Designing a minibinder against a transposase zinc-finger domain-containing protein

The target is an IS204/IS1001/IS1096/IS1165 transposase zinc-finger domain-containing protein from Eubacteriales, possibly just one domain of it.

Target sequence: MKFIKQLDPNLDYISHEIKDGKCYITVTSNRKEVTCPFCGWPSSRIHSTYNRTFQDLPIQGNKVFIIIRNRKFFCDNSDCNHTTFAERFDFISY

Starting binder, 93 residues: QRESSRRFFRRLFRWFRSNGGLSEALARRIASFLARAYSPRSSKKRARQAVGRAELYAFLFSQINPSMAREYEEFEKELEKILKRIEELEKEQ

In silico complex, binder last:
Amino acid sequence: MKFIKQLDPNLDYISHEIKDGKCYITVTSNRKEVTCPFCGWPSSRIHSTYNRTFQDLPIQGNKVFIIIRNRKFFCDNSDCNHTTFAERFDFISY
Amino acid sequence: QRESSRRFFRRLFRWFRSNGGLSEALARRIASFLARAYSPRSSKKRARQAVGRAELYAFLFSQINPSMAREYEEFEKELEKILKRIEELEKEQ
């Protein structure tokens, strides 16, 4: 799925499924290291993983969902007020 | 070059509506994405994301309508050409 790279170069395609009037596209991060959005410090220690679902425009009456296998990281900066943060992607509007 | 690309996208949009039943709202959204990709104000990143969204919905259309797989492949090739045109246009600035 080359178009996933056009949406966000940090995402890799995992799978898709169309059932019961819904389209699902599942993606995962390809980054080993991320940047804390609060302090800018590089971080690589994973706190937890979870699926996060984003809804996009429907097609032919089918709802469209993008499922990200998202991760939370510990911020490695002891001076940061935030202990953890969620990984962010350019494709997603936060 | 920019005008020719917009006419091409309008033909792709009409093709999908006629043959695949894209909703008017989705078809307008795709056309809007692609029109912004050719704007002098658009970054290369935003232009590529716009094509990526067009590709996403073309792909989903092909999965919902398997008999249209060849038409999807032809559209995918045309969208690749559009990505190259966007890259060229960004370099001219």
């Amino acid at each position: 799925m080359k178009f996933i790279k056009q949406l966000d170069p940090n995402l890799d395609y995992i799978s898709h499924e169309i059932k019961d009037g819904k389209c699902y596209i599942t993606v995962t991060s390809n980054r080993k290291e991320v940047t804390c959005p609060f302090c800018g410090w590089p971080s690589s220690r994973i706190h937890s993983t979870y699926n996060r679902t984003f809804q996009d425009l429907p097609i032919q009456g089918n709802k469209v969902f993008i499922i990200i296998r998202n991760r939370k990281f510990f911020c490695d900066n002891s001076d940061c007020n935030h202990t953890t943060f969620a990984e962010r992607f350019d494709f997603i509007s936060y | 070059q920019r005008e020719s690309s917009r006419r091409f996208f309008r033909r792709l949009f009409r093709w999908f509506r006629s043959n695949g039943g894209l909703s008017e709202a989705l078809a307008r959204r795709i056309a809007s994405f692609l029109a912004r990709a050719y704007s002098p104000r658009s970054s290369k990143k935003r232009a590529r994301q716009a094509v990526g969204r067009a590709e996403l919905y073309a792909f989903l259309f092909s999965q919902i309508n398997p008999s249209m797989a060849r038409e999807y492949e032809e559209f995918e090739k045309e969208l690749e050409k559009i990505l190259k045109r966007i890259e060229e246009l960004e370099k001219e600035q």

The target's site has a hydrophobic middle, including Phe3, Leu7, Ile25, Leu57, Ile59 and Val64, bordered by polar Gln6, His16, Asp56, Gln60 and Asp90. The binder meets it mainly through its third helix. All structures and binding effects here are computed predictions, not measurements. Each variant carries binder mutations and is compared with the template, the best design so far.

Following asparagine 65 to aspartate and isoleucine 86 to valine, how does predicted binding compare? The asparagine hydrogen-bonds to target Gln60; the isoleucine has no steady contact. It is worse. Neither replacement holds onto the target, and the lost hydrogen bond may be the cost.

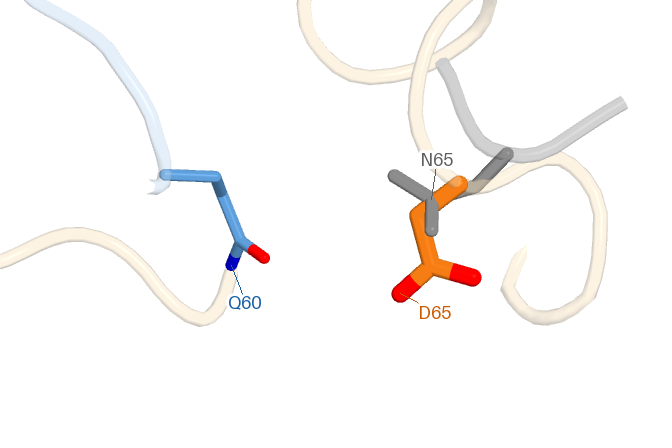
Asparagine 65 to aspartate near target Gln60, with the old side chain gray, the new one orange and target residues blue. Only one of the repeated predictions is pictured each time, with dashes for its possible hydrogen bonds; the text follows the consensus of the predictions, so the two can differ.

Do arginine 29 to glutamine, leucine 56 to phenylalanine and glutamine 63 to alanine help or hinder? The originals touch target Leu57, Phe3 and Ile25, and His16 and Ile18, respectively. They are a large predicted liability. No reliable pose emerges, so the cause is unclear, although alanine cannot keep glutamine's hydrogen bond to target His16.

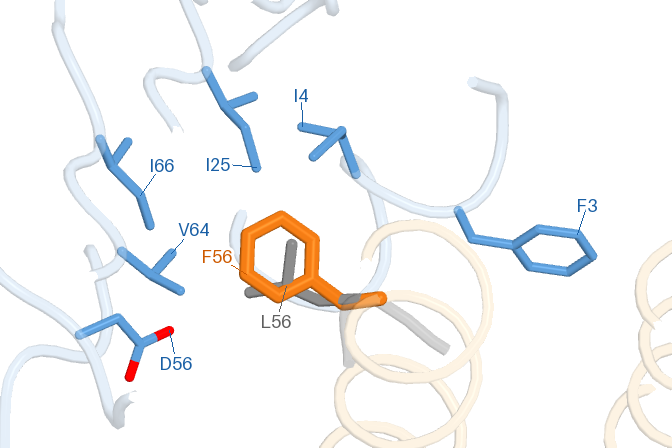
Leucine 56 to phenylalanine among target Phe3, Ile4, Ile25 and Val64.

Do leucine 26 to valine, arginine 53 to phenylalanine and glutamine 63 to leucine damage the interface? The leucine lies against target Leu57 and Ile59, the arginine pairs with Asp56, and the glutamine bonds to His16. Yes, predicted binding suffers greatly. The pose is uncertain, plausibly because greasy side chains replace two polar links.

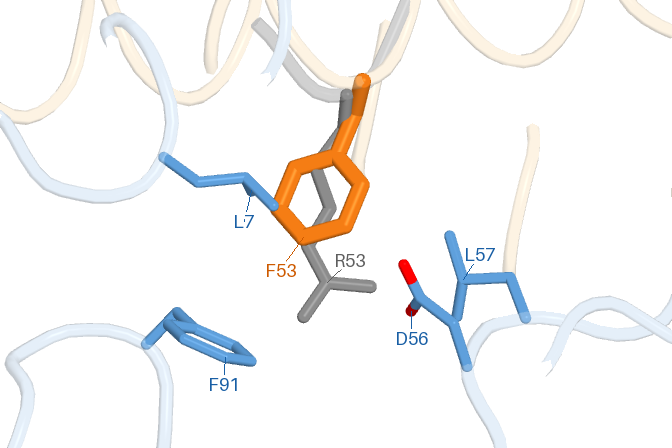
Arginine 53 to phenylalanine near target Leu7, Asp56 and Leu57.

Are arginine 29 to asparagine and leucine 79 to alanine favourable? The arginine rests on target Leu57; the leucine has no lasting contact. The prediction is favourable, and this becomes the template. Asparagine still reaches target Leu57, and binder Phe61 and Ile64 gain packing while two other contacts lapse. No clear cause stands out.

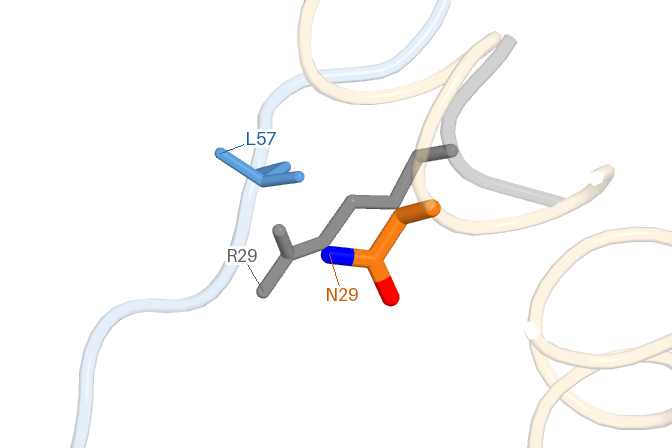
Arginine 29 to asparagine beside target Leu57.

How would affinity compare with leucine 22 to methionine and tyrosine 72 to phenylalanine? The leucine now has no steady contact, and the tyrosine grazes target Phe3. Predicted affinity is higher, so both are kept. The new side chains contribute little directly, but binder Gly21 and Ser23 now hydrogen-bond to target Gln60, suggesting a better-seated loop.

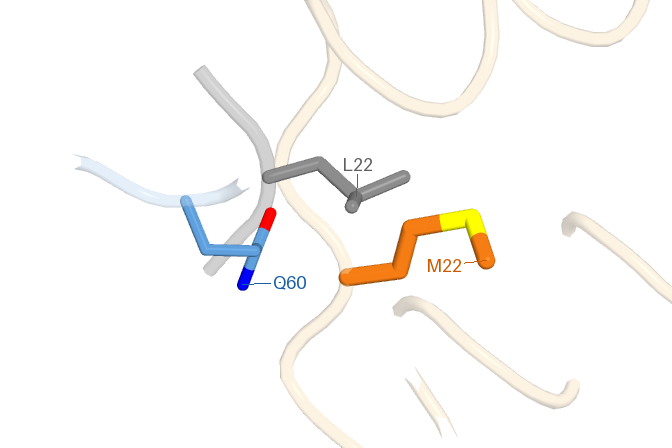
Leucine 22 to methionine near target Gln60, with the old binder laid onto the new pose.

Is binding tighter, looser or the same with serine 32 to glycine, tyrosine 38 to methionine and glutamate 55 to glycine? Only the glutamate contacts the target, at Phe3. It is predicted to be tighter, and all three carry forward. Target Phe3 trades binder Leu56 and Phe59 for Phe72, Glu76 and Ala79. Removing the glutamate side chain may make room for it against the fourth helix.

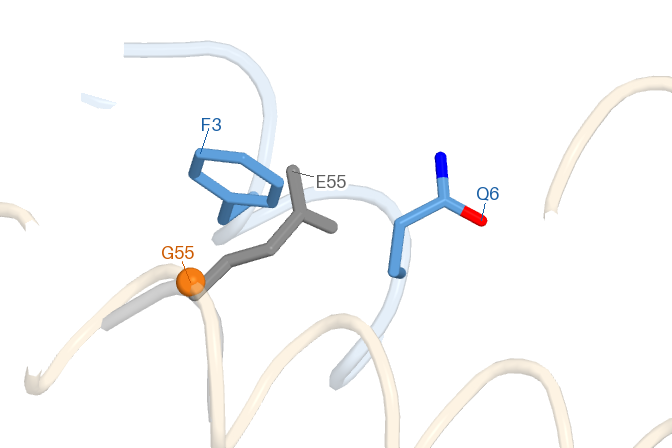
Glutamate 55 to glycine near target Phe3 and Gln6.

How does the binder fare after glycine 55 to leucine and leucine 60 to isoleucine? The glycine skims target Phe3; the leucine nestles against Cys23, Ile25 and Val64. Modelled binding is worse. The replacements add packing on target Phe3 and Ile59, but the binder loop loses its bonds to Gln60. Extra bulk may shift the pose.

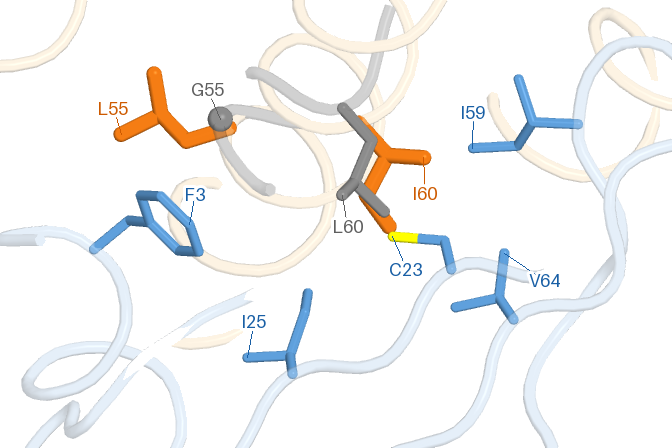
Leucine 60 to isoleucine and glycine 55 to leucine, with target Phe3, Cys23, Ile25, Ile59 and Val64.

Are glycine 21 to methionine, serine 23 to glutamine and glycine 55 to isoleucine an improvement or a liability? The first two positions bond to target Gln60; the third brushes Phe3. They are a predicted liability. Both loop positions let go, and binder Ile55 takes up target Phe3 as binder Phe72 loses it. The loop may need small residues to approach closely.

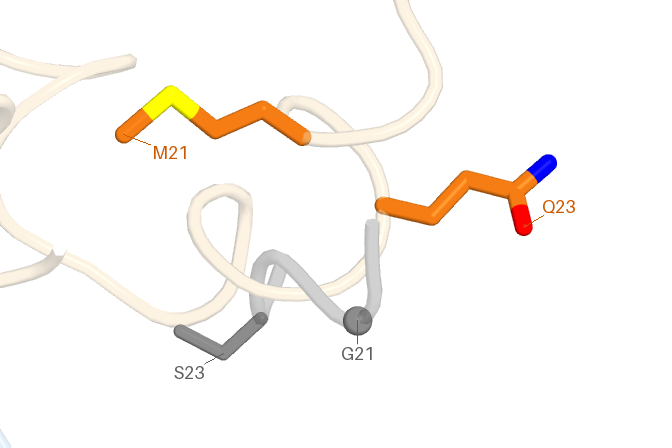
Serine 23 to glutamine and glycine 21 to methionine, with the old binder overlaid on the new pose and no target residue near enough to draw.

Do isoleucine 64 to valine, glutamate 80 to glycine and leucine 83 to isoleucine harm the interface? The originals meet target Ile59 and Asn62, Lys2, and Gln6, respectively. No, predicted binding holds about level, and the template stays. The salt bridge to target Lys2 goes, while valine finds Ile18 and isoleucine adds Phe3. These edge positions seem tolerant, or the effects cancel.

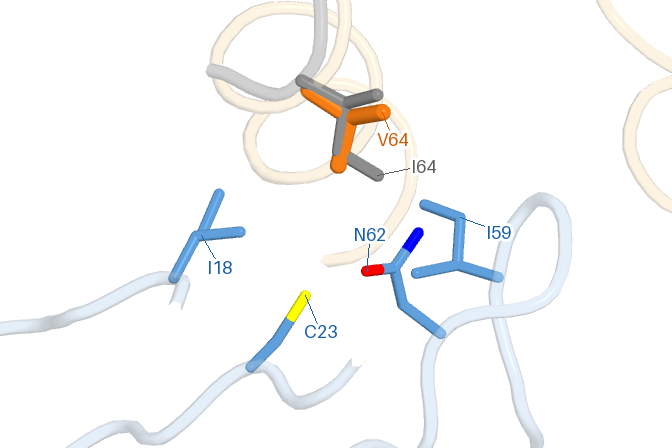
Isoleucine 64 to valine among target Ile18, Cys23, Ile59 and Asn62.

Are leucine 56 to phenylalanine and leucine 83 to methionine favourable or unfavourable? The leucines touch target Ile25 and Gln6, respectively. The prediction is strongly unfavourable. Methionine keeps its contact and the ring reaches many more hydrophobic target residues, but binder Tyr57 loses its bond to the target Leu57 backbone. The ring may wedge the surfaces out of alignment.

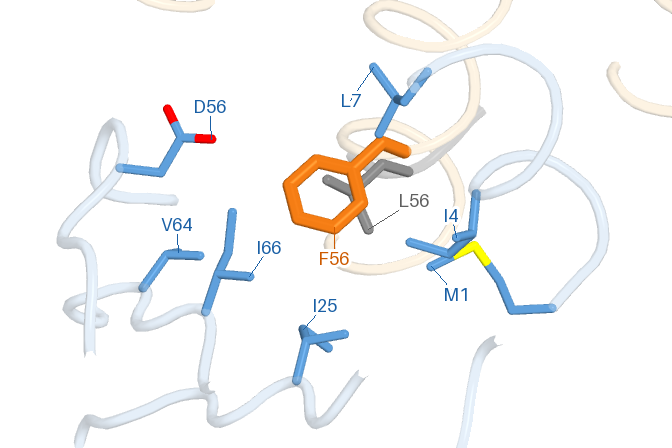
Leucine 56 to phenylalanine among target Met1, Ile4, Leu7, Ile25, Val64 and Ile66.

What happens to affinity with glycine 52 to serine, arginine 53 to glutamate and leucine 60 to methionine? The glycine lies close to target Phe3, Gln6 and Leu7, the arginine pairs with Asp56, and the leucine sits against Cys23, Ile25 and Val64. Expected affinity is far lower. No dependable pose results; repulsion between the glutamate and target Asp56 is one plausible cause.

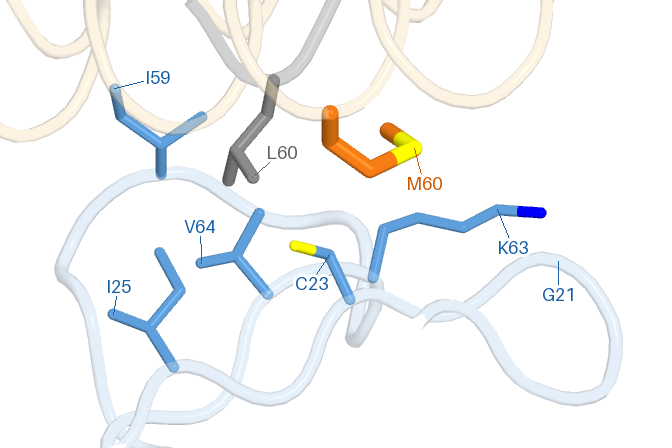
Leucine 60 to methionine near target Cys23, Ile25, Ile59 and Val64.

What is the verdict on arginine 48 to histidine, leucine 56 to alanine and phenylalanine 72 to valine? The originals engage target Gln6, Ile25 and Phe3, respectively. Predicted binding is much looser. The model cannot place the binder confidently, perhaps because three shorter side chains fall short of their partners.

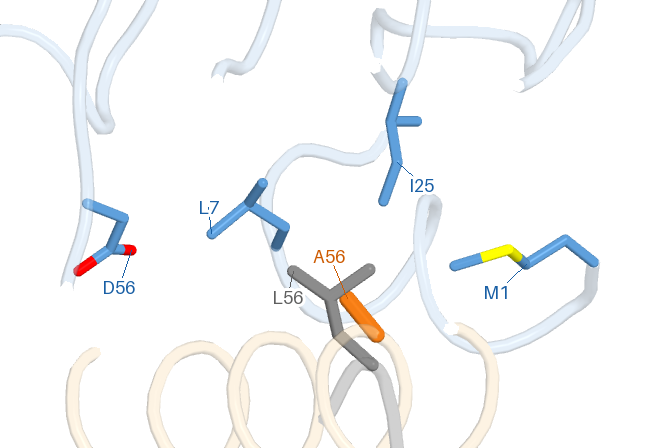
Leucine 56 to alanine near target Met1, Leu7 and Ile25.

After leucine 56 to asparagine, phenylalanine 59 to tyrosine and glutamate 80 to aspartate, how does binding compare? The originals contact target Ile25, Met1 and His16, and Lys2, respectively. It is predicted to be far worse. Tyrosine and aspartate keep those partners, but asparagine leaves target Ile25, and binder Ser23 releases target Gln60. A polar amide probably suits the greasy patch poorly.

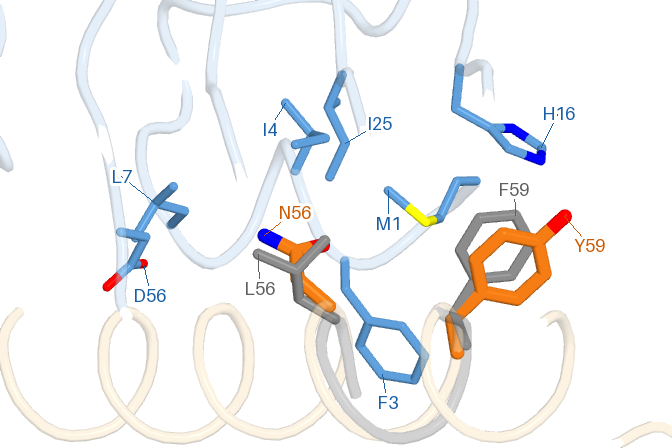
Leucine 56 to asparagine and phenylalanine 59 to tyrosine, with target Met1, Phe3, His16 and Ile25.

Does changing phenylalanine 61 to tyrosine and phenylalanine 72 to tyrosine improve binding? The rings lean on target Gln60 and Phe3, respectively. The pair is a predicted liability. Both contacts survive, but binder Ser23 and Leu26 lose target Gln60, which bonds to binder Asn65 instead. An added hydroxyl may disturb that arrangement.

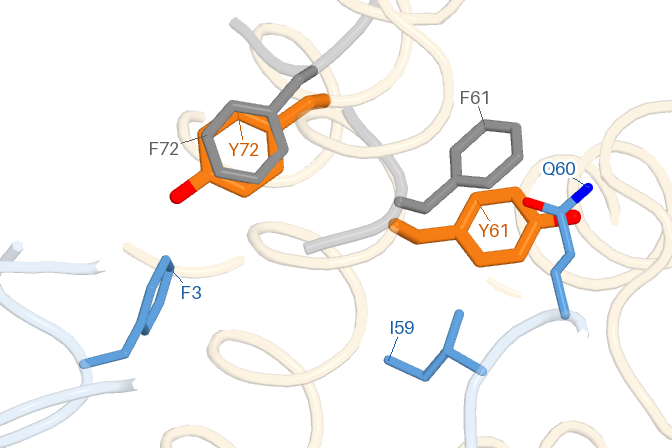
Both phenylalanine to tyrosine mutations, at 61 and 72, with target Phe3, Ile59 and Gln60.

Do methionine 22 to isoleucine, serine 23 to threonine and asparagine 29 to arginine hurt the interface? The methionine grazes target Gln60, the serine bonds to it, and the asparagine has no steady partner. Yes, modelled binding suffers badly. Arginine regains target Leu57, but both loop positions disengage. The combination may reposition the loop.

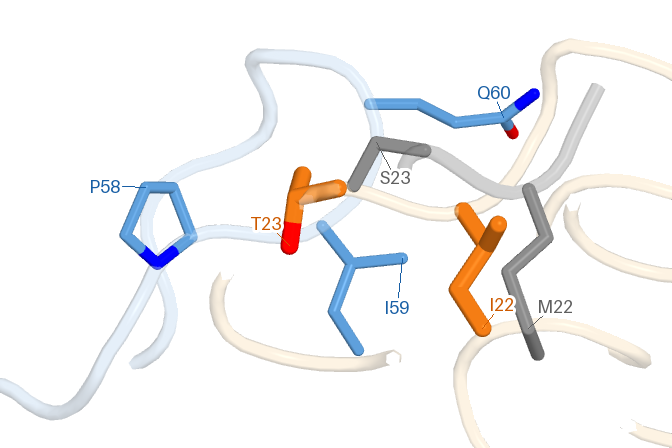
Serine 23 to threonine and methionine 22 to isoleucine near target Pro58, Ile59 and Gln60, with the old binder overlaid on the new pose.

Are arginine 48 to isoleucine, leucine 56 to arginine and phenylalanine 59 to histidine favourable? The arginine bonds to target Gln6, the leucine touches Ile25, and the ring covers Met1 and His16. They are predicted to be highly unfavourable. No trustworthy pose appears; putting a charge into the hydrophobic middle is a likely contributor.

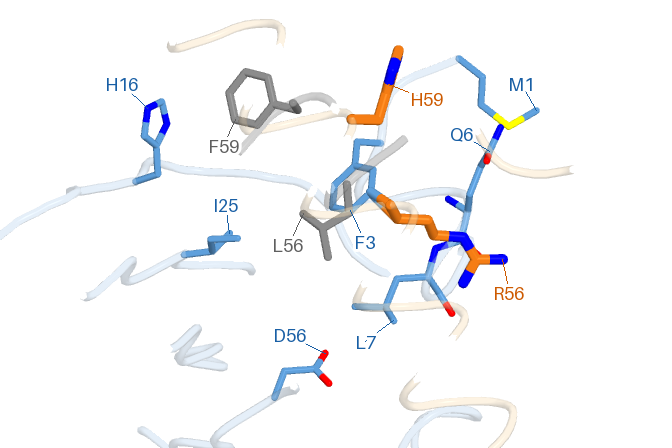
Leucine 56 to arginine and phenylalanine 59 to histidine, with target Met1, Phe3, His16 and Ile25.

How would affinity change with serine 5 to isoleucine, serine 23 to threonine and leucine 26 to serine? Position 5 has no steady contact, position 23 bonds to target Gln60, and the leucine lies against Ile59 and Gln60. Predicted affinity is higher, making this the template. Binder Thr23 keeps the bonds and adds packing, while Ser26 bonds to both backbone and side chain of target Gln60. This richer network probably helps, and suggests that threonine alone did not cause the earlier loss.

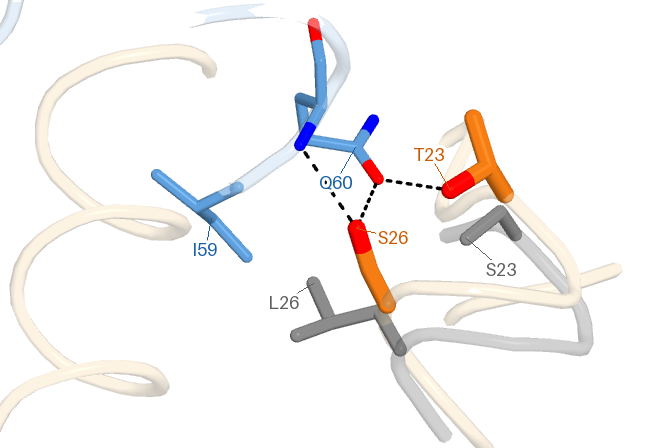
Leucine 26 to serine and serine 23 to threonine beside target Ile59 and Gln60.

Do serine 26 to glutamate and glycine 55 to glutamate tighten or loosen binding? The serine bonds to target Gln60; the glycine skims Met1 and Phe3. Predicted binding is far looser. Binder Glu55 rests on target Phe3, but Glu26 only brushes target Gln60, and binder Thr23 loses it altogether. The longer, charged side chains may push the network apart.

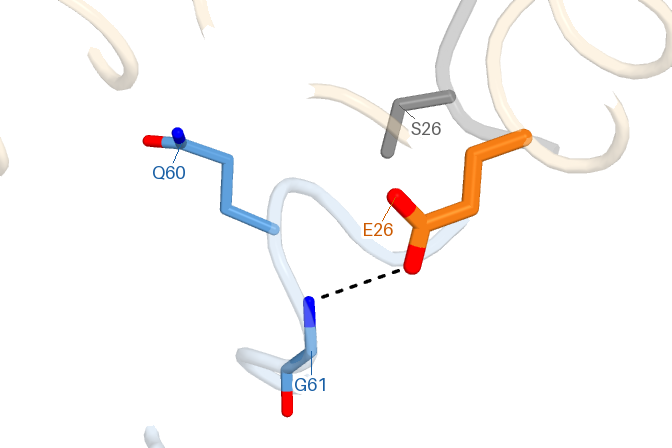
Serine 26 to glutamate near target Gln60 and Gly61, with the old binder overlaid on the new pose.

The best design is predicted to bind far better than the start, with a confidently modelled interface. It carries Ile5, Met22, Thr23, Ser26, Asn29, Gly32, Met38, Gly55, Phe72 and Ala79.

Final sequence: QRESIRRFFRRLFRWFRSNGGMTEASARNIAGFLARAMSPRSSKKRARQAVGRAGLYAFLFSQINPSMAREFEEFEKEAEKILKRIEELEKEQ

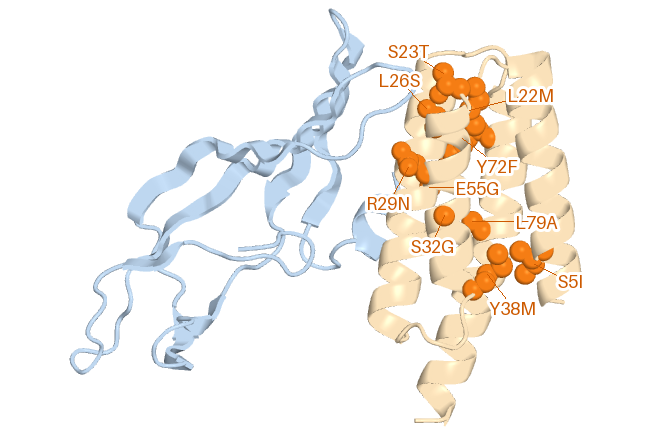
The final complex, with the target pale blue, the binder pale orange and side chains that differ from the start as orange spheres.

The predictions favor a hydrophobic centre of closely matched size. Binder Leu56 and Leu60 cover target Ile25, with Phe59, Phe61 and Ile64 packing around them and Tyr57 bonding to target Asp56 and the Leu57 backbone. Polar partners line the rim: binder Arg53 for target Asp56, Lys45 for Asp90, Arg48 for Gln6, Gln49 for the Leu7 backbone and Gln63 for His16. Target Gln60 is best served by small hydrogen-bonding residues, binder Gly21, Thr23 and Ser26, while target Phe3 suits an open position 55 with binder Phe72 and Ala79 alongside.

Although mutations always came in groups, the predictions argue against replacing binder Leu56 with anything tried, whether larger, smaller or polar. They also argue against removing the positive charge at 53 or the glutamine at 63, filling position 55, or crowding target Gln60 with long side chains.